Substitutions in a helical minibinder against a RelE/ParE family toxin

This site on a type II toxin-antitoxin system RelE/ParE family toxin from Neisseria sicca posed a mixed chemical problem. Its strands presented leucines and a tyrosine, but acidic and basic side chains lay close by, so a binder had to cover a hydrophobic patch while accommodating the charges around it.

Target sequence: MPPVKPFDIEISRQAQNDLLRFYRFYADQNLSDVGRRVLAAIRSSLNSLTAMPLSGRPVDETGLREWLVTFGKGGYVVLYYADVERSCIEVLKMKSQAELDYQNGGG

Starting 93-residue minibinder: SELIKILGDLLIRMSHRLDDLIEEAKKNPSLVAEAVRVFKKLAYMVYLFKKKVEKYAKKNDDEAAKELKKTLKKVIKLYKDLFKKYEKLVAAN

A model of the two together, with the target as the first chain:
């Protein structure tokens, strides 16, 4: 029986834009080293998720799931779909906790 | 509406991937069982998507509702085309 392999990661265009936005938030404050560490933390956390792709919290019955990434005083929420037949995690969107608080209060 | 739109976009991609899988299953019958599993999952997800769009559109007449209806129309067309191909595949196997 072959060993179980981690899932692949596919990052959507929207999620790539989300990552850039997270980095720019720090880079615009002359804290690009923090921005790089945020991206590294998200990458490391997603690599862990590839070994346990169904561990994110189900959003509803559609199969969409949320995965939490902690970083310092903040955190990030990753919306994804685990495509078991392709052994692939499709990362669909990401939000920071600050954005979630703002959207709830502003919307 | 954002979550509903993201689901719709995912379903379009899943539909195109299933179309490819069905074409491959015509040449390789060992893929038929996988095509059946993926089709059944897609069918249920399309059903849920349609319900979510209709529920949103009953309460809202905004640009998001217009966009979701457009996406739903595309998803339904892809699904109908896939259903025809799926029936032929299953009948042949």
């Amino acid at each position: 029986m072959p060993p179980v392999k981690p899932f692949d990661i596919e990052i959507s265009r929207q999620a790539q834009n989300d990552l850039l936005r997270f980095y720019r938030f720090y880079a615009d404050q002359n804290l690009s080293d923090v921005g790089r560490r945020v991206l590294a933390a998200i990458r490391s956390s997603l690599n862990s998720l590839t070994a346990m792709p169904l561990s994110g919290r189900p959003v509803d019955e559609t199969g969409l799931r949320e995965w939490l990434v902690t970083f310092g005083k903040g955190g990030y929420v990753v919306l994804y779909y685990a495509d078991v037949e392709r052994s692939c995690i499709e990362v669909l969107k990401m939000k920071s906790q600050a954005e979630l608080d703002y959207q709830n209060g502003g919307g | 509406s954002e979550l509903i739109k993201i689901l719709g976009d995912l379903l379009i991609r899943m539909s195109h991937r299933l179309d490819d899988l069905i074409e491959e299953a015509k040449k390789n019958p060992s893929l038929v069982a996988e095509a059946v599993r993926v089709f059944k999952k897609l069918a249920y997800m399309v059903y849920l998507f349609k319900k979510k769009v209709e529920k949103y559109a009953k309460k809202n007449d905004d640009e998001a509702a217009k966009e979701l209806k457009k996406t739903l129309k595309k998803v339904i067309k892809l699904y109908k085309d896939l259903f025809k191909k799926y029936e032929k595949l299953v009948a042949a196997n």

All structures and changes in binding described here were predicted, and none was measured.

In the starting model, binder helix 1 laid Leu3, Ile6, Leu7, Leu10 and Met14 across target Thr62, Leu64, Leu79, Tyr81 and Leu92. Its Glu2 paired with target Lys93 and Lys95, and its Arg13 and Arg17 with nearby carboxylates. Helix 2 ran from target Glu85 past Tyr81 to the loop at Asp60 to Thr62. Substitutions were all in the binder, and each variant was compared with the parent, the best design up to that point, which it replaced only if it improved on it.

Met14→Arg + Arg37→Trp was, in summary, a large predicted setback. Arg14 kept methionine's contact with target Tyr81 and formed salt bridges to Asp83 and Glu90, but binder Arg17 lost Asp83 and picked up target Glu10. Trp37 lay against target Glu85 without the former salt bridge. The new arginine may simply have competed with Arg17, although either substitution could have caused the loss.

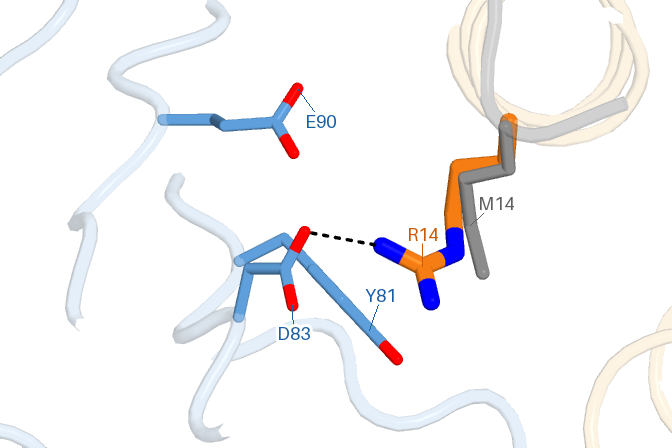
Met14→Arg beside target Tyr81, Asp83 and Glu90, with the old side chain gray, the new one orange and target residues blue. These views use one predicted model apiece and draw its polar contacts as dashes; the text follows the consensus of the predictions, so the two can differ.

Applied to the parent, Arg13→Glu was predicted to disfavor binding strongly. Arg13 had formed a salt bridge with target Glu90, and the variant could not be placed reliably on the target. Setting one carboxylate opposite another probably turned attraction into repulsion.

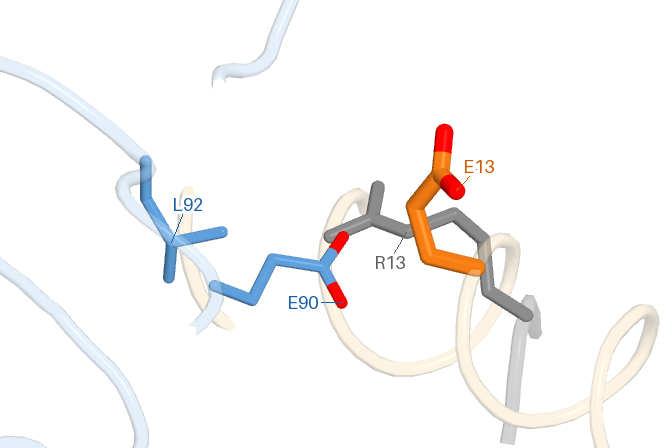
Arg13→Glu with target Glu90 and Leu92.

With Lys41→Tyr, predicted affinity was severely compromised. Lys41 on helix 2 had only grazed target Tyr81, yet its replacement left no trustworthy docked arrangement. A rigid ring may have been hard to accommodate there, or the positive charge may have mattered more than the slight contact suggested.

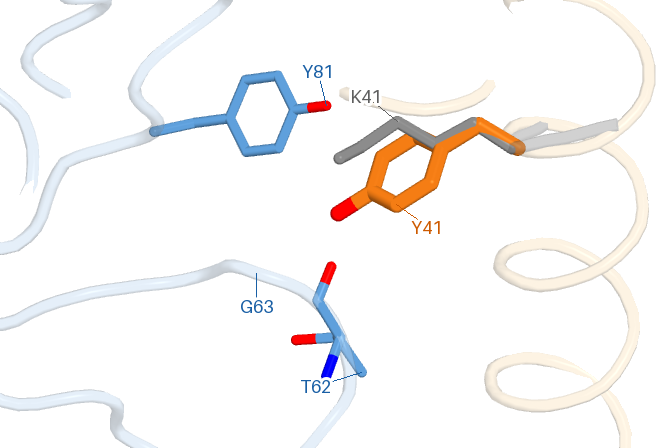
Lys41→Tyr, overlaid on the earlier design's pose, with target Thr62, Gly63 and Tyr81.

Glu34→Tyr was probably indistinguishable from the parent in modelled binding. It removed a carboxylate that sat near target Glu85, and the tyrosine lay against that residue and hydrogen-bonded to its backbone. These attractive-looking contacts brought no evident gain, and the parent stayed.

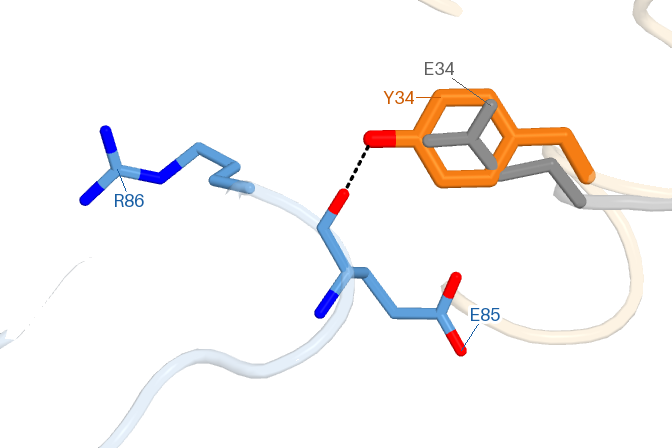
Glu34→Tyr with target Glu85 and Arg86.

Lys41→Met amounted to a predicted setback. Methionine brushed target Tyr81 much as lysine had, so the contacts did not explain the difference. Since both neutral replacements had lost ground, the lysine's charge may have helped at longer range on this largely acidic surface.

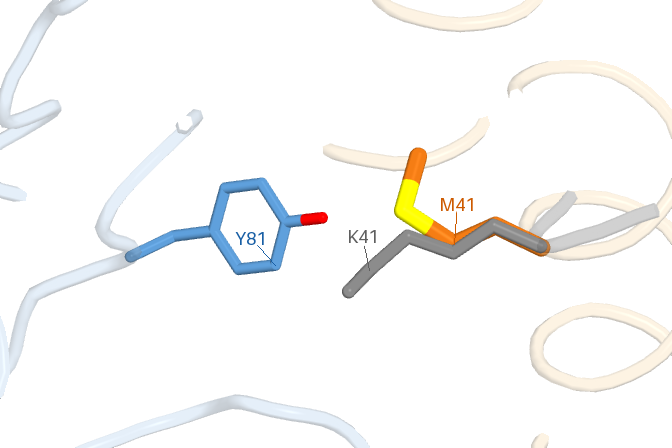
Lys41→Met with target Tyr81.

Met45→Leu was expected to disfavor binding. Met45 had rested on target Tyr81, whereas leucine contacted Thr62 instead, and binder Met14 also lost its hold on Tyr81. The shorter, branched side chain apparently could not maintain the packing around that ring.

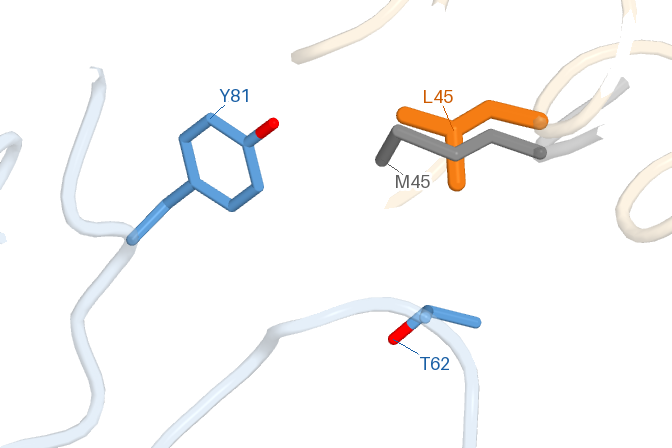
Met45→Leu with target Thr62 and Tyr81.

For Leu10→Tyr, computed affinity fell sharply. Leu10 had fitted against target Tyr81 and Leu92 in the middle of the hydrophobic patch, and with tyrosine no convincing complex emerged. The space was probably too tight for a larger ring bearing a hydroxyl.

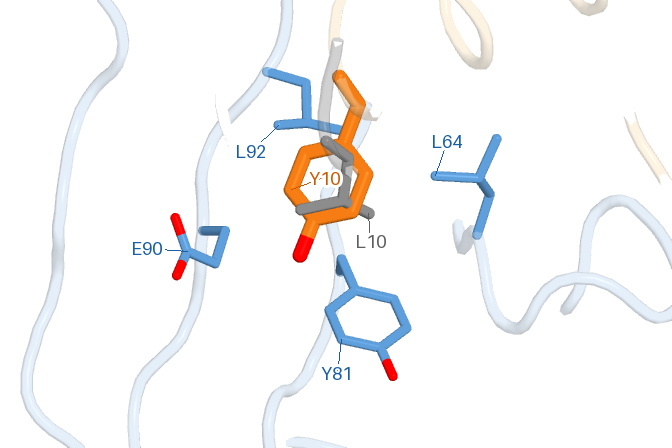
Leu10→Tyr with target Leu64, Tyr81, Glu90 and Leu92.

Tyr44→His was predicted to bind more tightly than the parent. Tyr44 on helix 2 had made only glancing contact with target Glu61, and histidine made no persistent target contact. A smaller ring might have suited the edge of the acidic loop, but the contacts offered no clear reason. This variant became the parent.

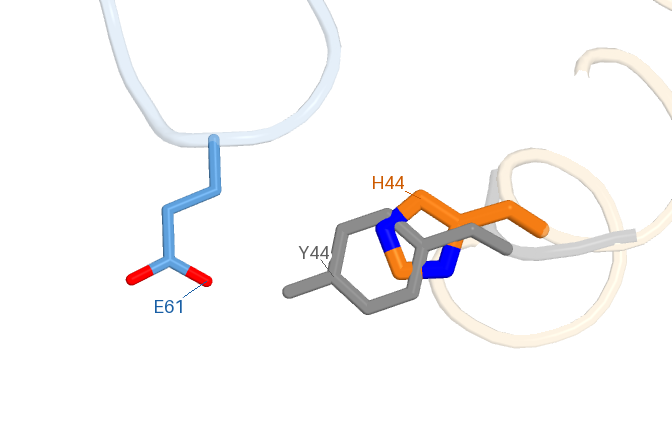
Tyr44→His with target Glu61.

Val38→Tyr + Met45→Tyr came out as a major predicted setback. Val38 had sat against target Glu85 and Met45 against Tyr81, and with both enlarged the binder had no well-defined position on the target. Crowding along helix 2 was plausible, though it could not be assigned to either tyrosine alone.

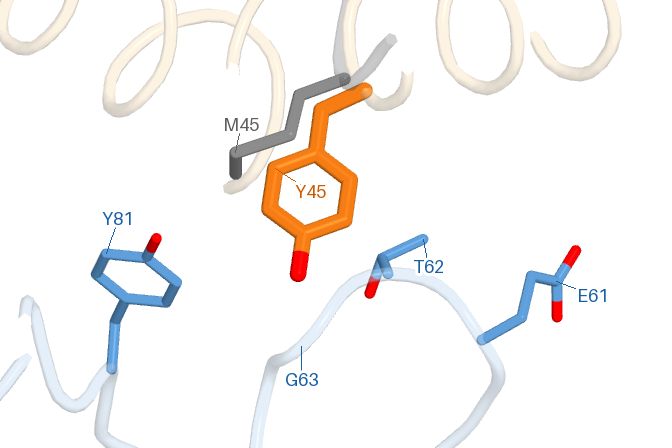
Met45→Tyr with target Glu61, Thr62, Gly63 and Tyr81.

Introducing Ile6→Met strongly disfavored binding in the model. Ile6 had nestled among target Leu79, Leu92 and Lys93. Methionine retained Leu79 and Lys93 but lost Leu92, as did binder Leu10 a turn along the helix. Hydrophobicity alone was insufficient, which suggested that isoleucine's compact, branched shape helped seat helix 1.

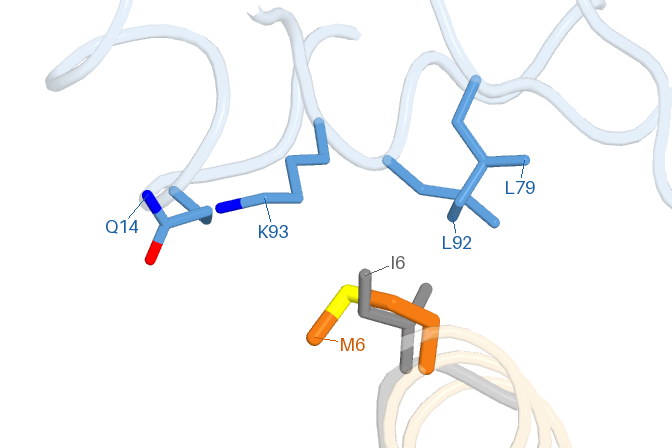
Ile6→Met with target Gln14, Leu79, Leu92 and Lys93.

With Leu3→Arg, predicted affinity was essentially unaltered, and the parent was retained. Leucine's contacts with target Leu64 and Leu79 gave way to an arginine contact with Val59. Near the end of the helix, a long side chain could presumably keep some nonpolar contact while leaving its charge in solvent.

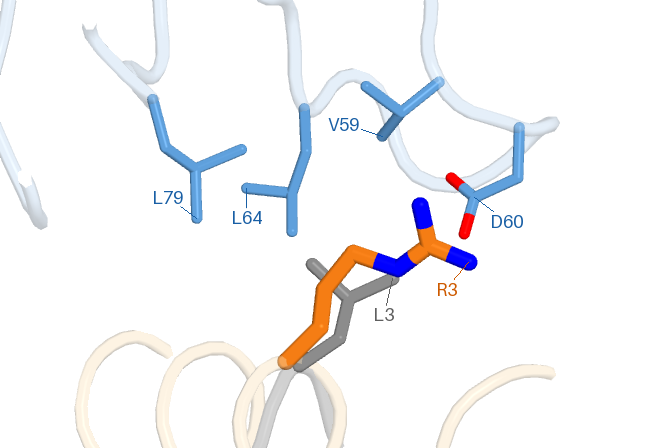
Leu3→Arg with target Val59, Asp60, Leu64 and Leu79.

Val38→Leu + Lys52→Arg was predicted to be far looser than the parent. Val38 had contacted target Glu85, while Lys52 paired with Asp60 and leaned on Thr62. Although both substitutions preserved chemical character, the variant's placement became uncertain. Both added bulk, and this was another unsuccessful pair that enlarged position 38, but neither was tested alone.

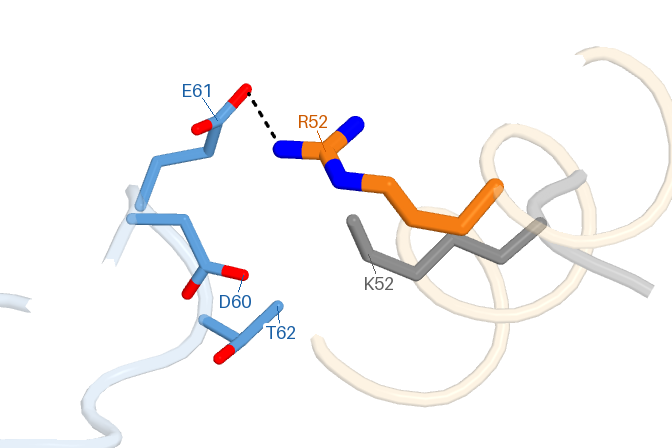
Lys52→Arg with target Asp60, Glu61 and Thr62.

Ile6→Ser + Arg13→Thr added up to a large predicted setback. Serine only skimmed target Leu79, Leu92 and Lys93, and threonine lost the Glu90 salt bridge with no lasting contact in its place. Binder Arg17 gained a pairing with target Glu10, which evidently did not compensate. Hydrophobic filling and a charge pair disappeared together, so their costs could not be separated.

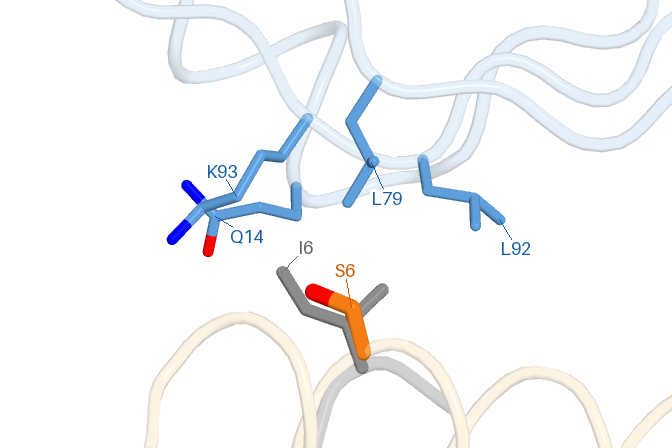
Ile6→Ser with target Gln14, Leu79, Leu92 and Lys93.

Placed in the parent, Glu34→Lys was predicted to favor binding. The like-charge approach to target Glu85 disappeared, and lysine lay along that residue and hydrogen-bonded to its backbone. Tyrosine had done the same in an earlier parent without benefit, so the positive charge was the likelier advantage, even without a salt bridge. Lys34 was carried forward with His44.

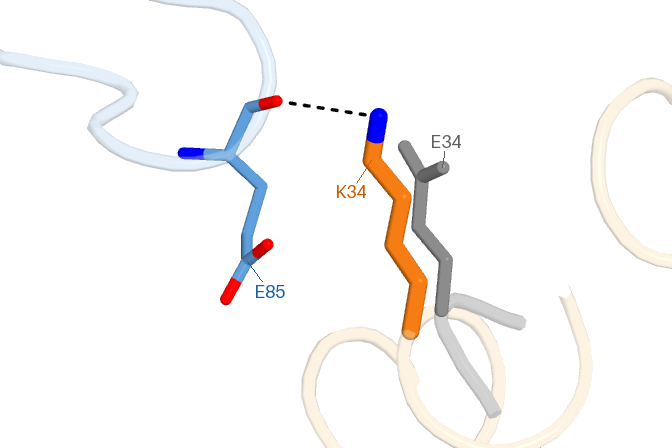
Glu34→Lys with target Glu85.

Lys52→His compromised the predicted affinity. Lysine's salt bridge to target Asp60 and its packing on Thr62 dwindled to marginal contacts. Histidine is shorter and mostly uncharged at neutral pH, so it probably lacked both the reach and the charge for this loop.

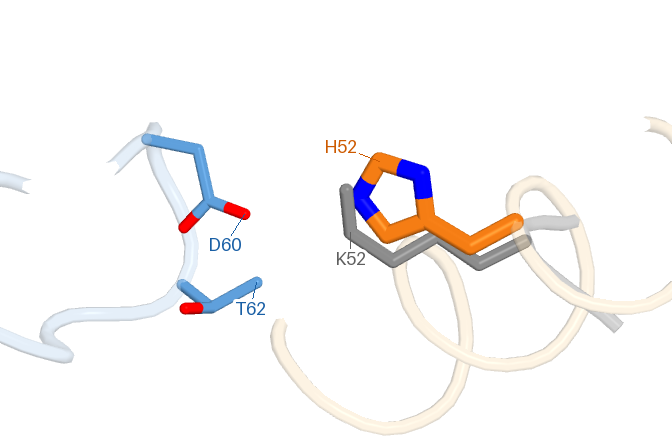
Lys52→His with target Asp60 and Thr62.

Arg17→Gln was expected to bind much more loosely than the parent. Glutamine kept the contact with target Arg86 and removed the like charge beside it, but gave up the salt bridges to Asp83 and Glu90. Pairing with those carboxylates appeared to be worth far more than any repulsion from Arg86 cost.

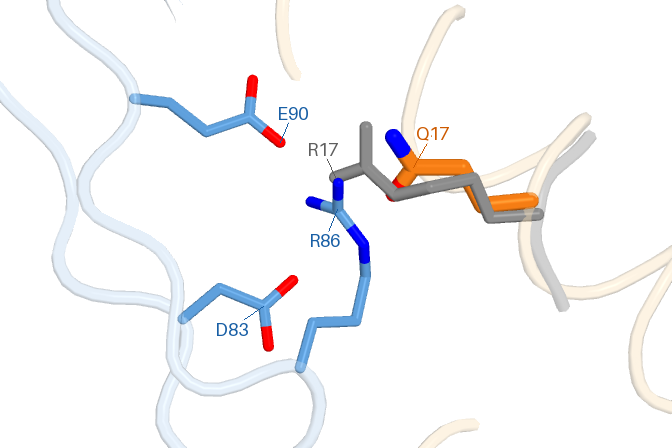
Arg17→Gln with target Asp83, Arg86 and Glu90.

The prediction for Met14→Phe + Arg37→Lys was a severe setback. Phenylalanine made only light contact with target Tyr81 and Asp83, and Lys37 scarcely reached Glu85, losing the salt bridge. Binder Arg17 again exchanged target Asp83 for Glu10. Both variants that altered positions 14 and 37 thus disturbed Arg17, without revealing which position mattered more.

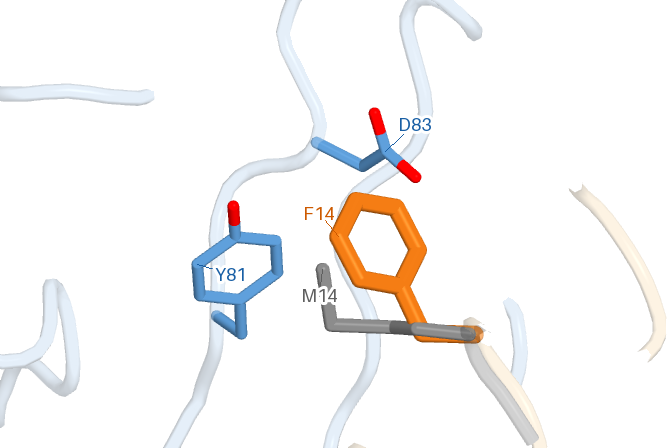
Met14→Phe with target Tyr81 and Asp83.

Applied to the parent, Lys5→Glu + Phe83→Lys favored binding in the prediction. Neither binder position, on helices 1 and 3 respectively, touched the target consistently before or after. Elsewhere, binder Leu3 gained contact with target Val59, and Arg37 added packing against Glu85. An indirect effect on the helical bundle was possible, but the cause was unclear and neither substitution could be credited separately. Both entered the parent.

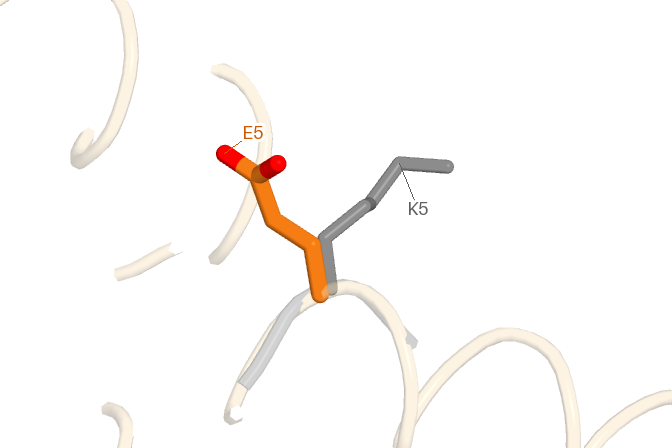
Lys5→Glu, with no target residue near enough to be drawn.

With Ile6→Met + Leu48→Ala, modelled affinity was badly compromised. Met6 held only target Leu79, and binder Leu10 again lost Leu92. Ala48 kept target Glu61 but lost Thr62. Binder Met45 gained Thr62 and His44 hydrogen-bonded to the Glu61 backbone, without rescuing the variant. Because Ile6→Met had already been very costly alone, the alanine's share remained unknown.

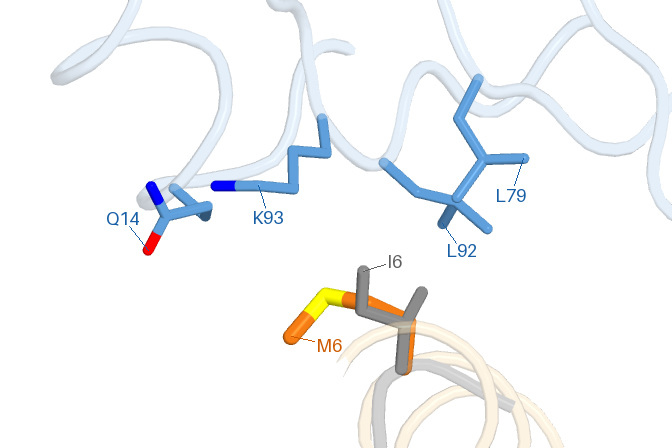
Ile6→Met with target Gln14, Leu79, Leu92 and Lys93.

The best design overall carried Lys5→Glu + Glu34→Lys + Tyr44→His + Phe83→Lys. It was predicted to bind far better than the starting design, with a confidently modelled interface whose central residues were all unchanged.

Final sequence: SELIEILGDLLIRMSHRLDDLIEEAKKNPSLVAKAVRVFKKLAHMVYLFKKKVEKYAKKNDDEAAKELKKTLKKVIKLYKDLKKKYEKLVAAN

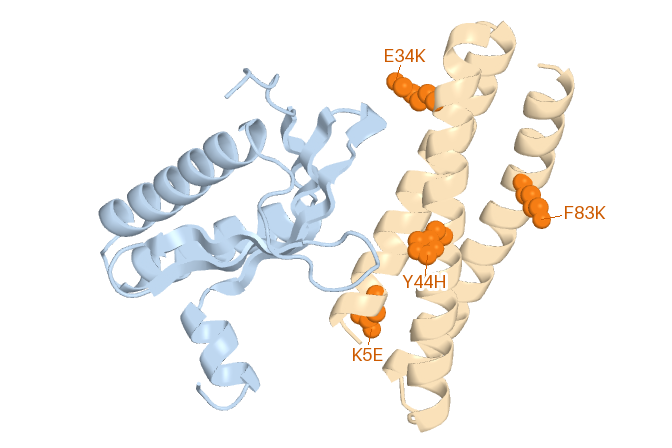
The whole final complex, with the target pale blue, the binder pale orange and side chains that differ from the start as orange spheres.

For this target, the predictions favored closely fitted aliphatic side chains over the strands: binder Ile6 against target Leu79, Leu92 and Lys93, Leu10 against Tyr81 and Leu92, and Met45 against Tyr81. Even other hydrophobic residues fared worse at these positions. Binder Leu7, Met14, Val38 and Leu48 completed the packing, though their individual importance was not established, while position 3 tolerated arginine.

Around that patch, the predictions favored positive charge facing the target's acids, most clearly binder Arg17 at Asp83 and Glu90, Lys52 at Asp60, and Lys34 near Glu85. They also favored keeping Lys41 and Arg13, although neither featured among the final model's main contacts. Binder Arg37 remained paired with target Glu85, and Glu2 with the basic Lys93 and Lys95. The changes to avoid, on this evidence, were tyrosine at positions 10 or 41, reshaping Ile6, placing an acid opposite target Glu90, and neutralizing binder Arg17, Lys41 or Lys52. The predicted gains came from the rim of the interface and beyond it, with the fitted center left intact.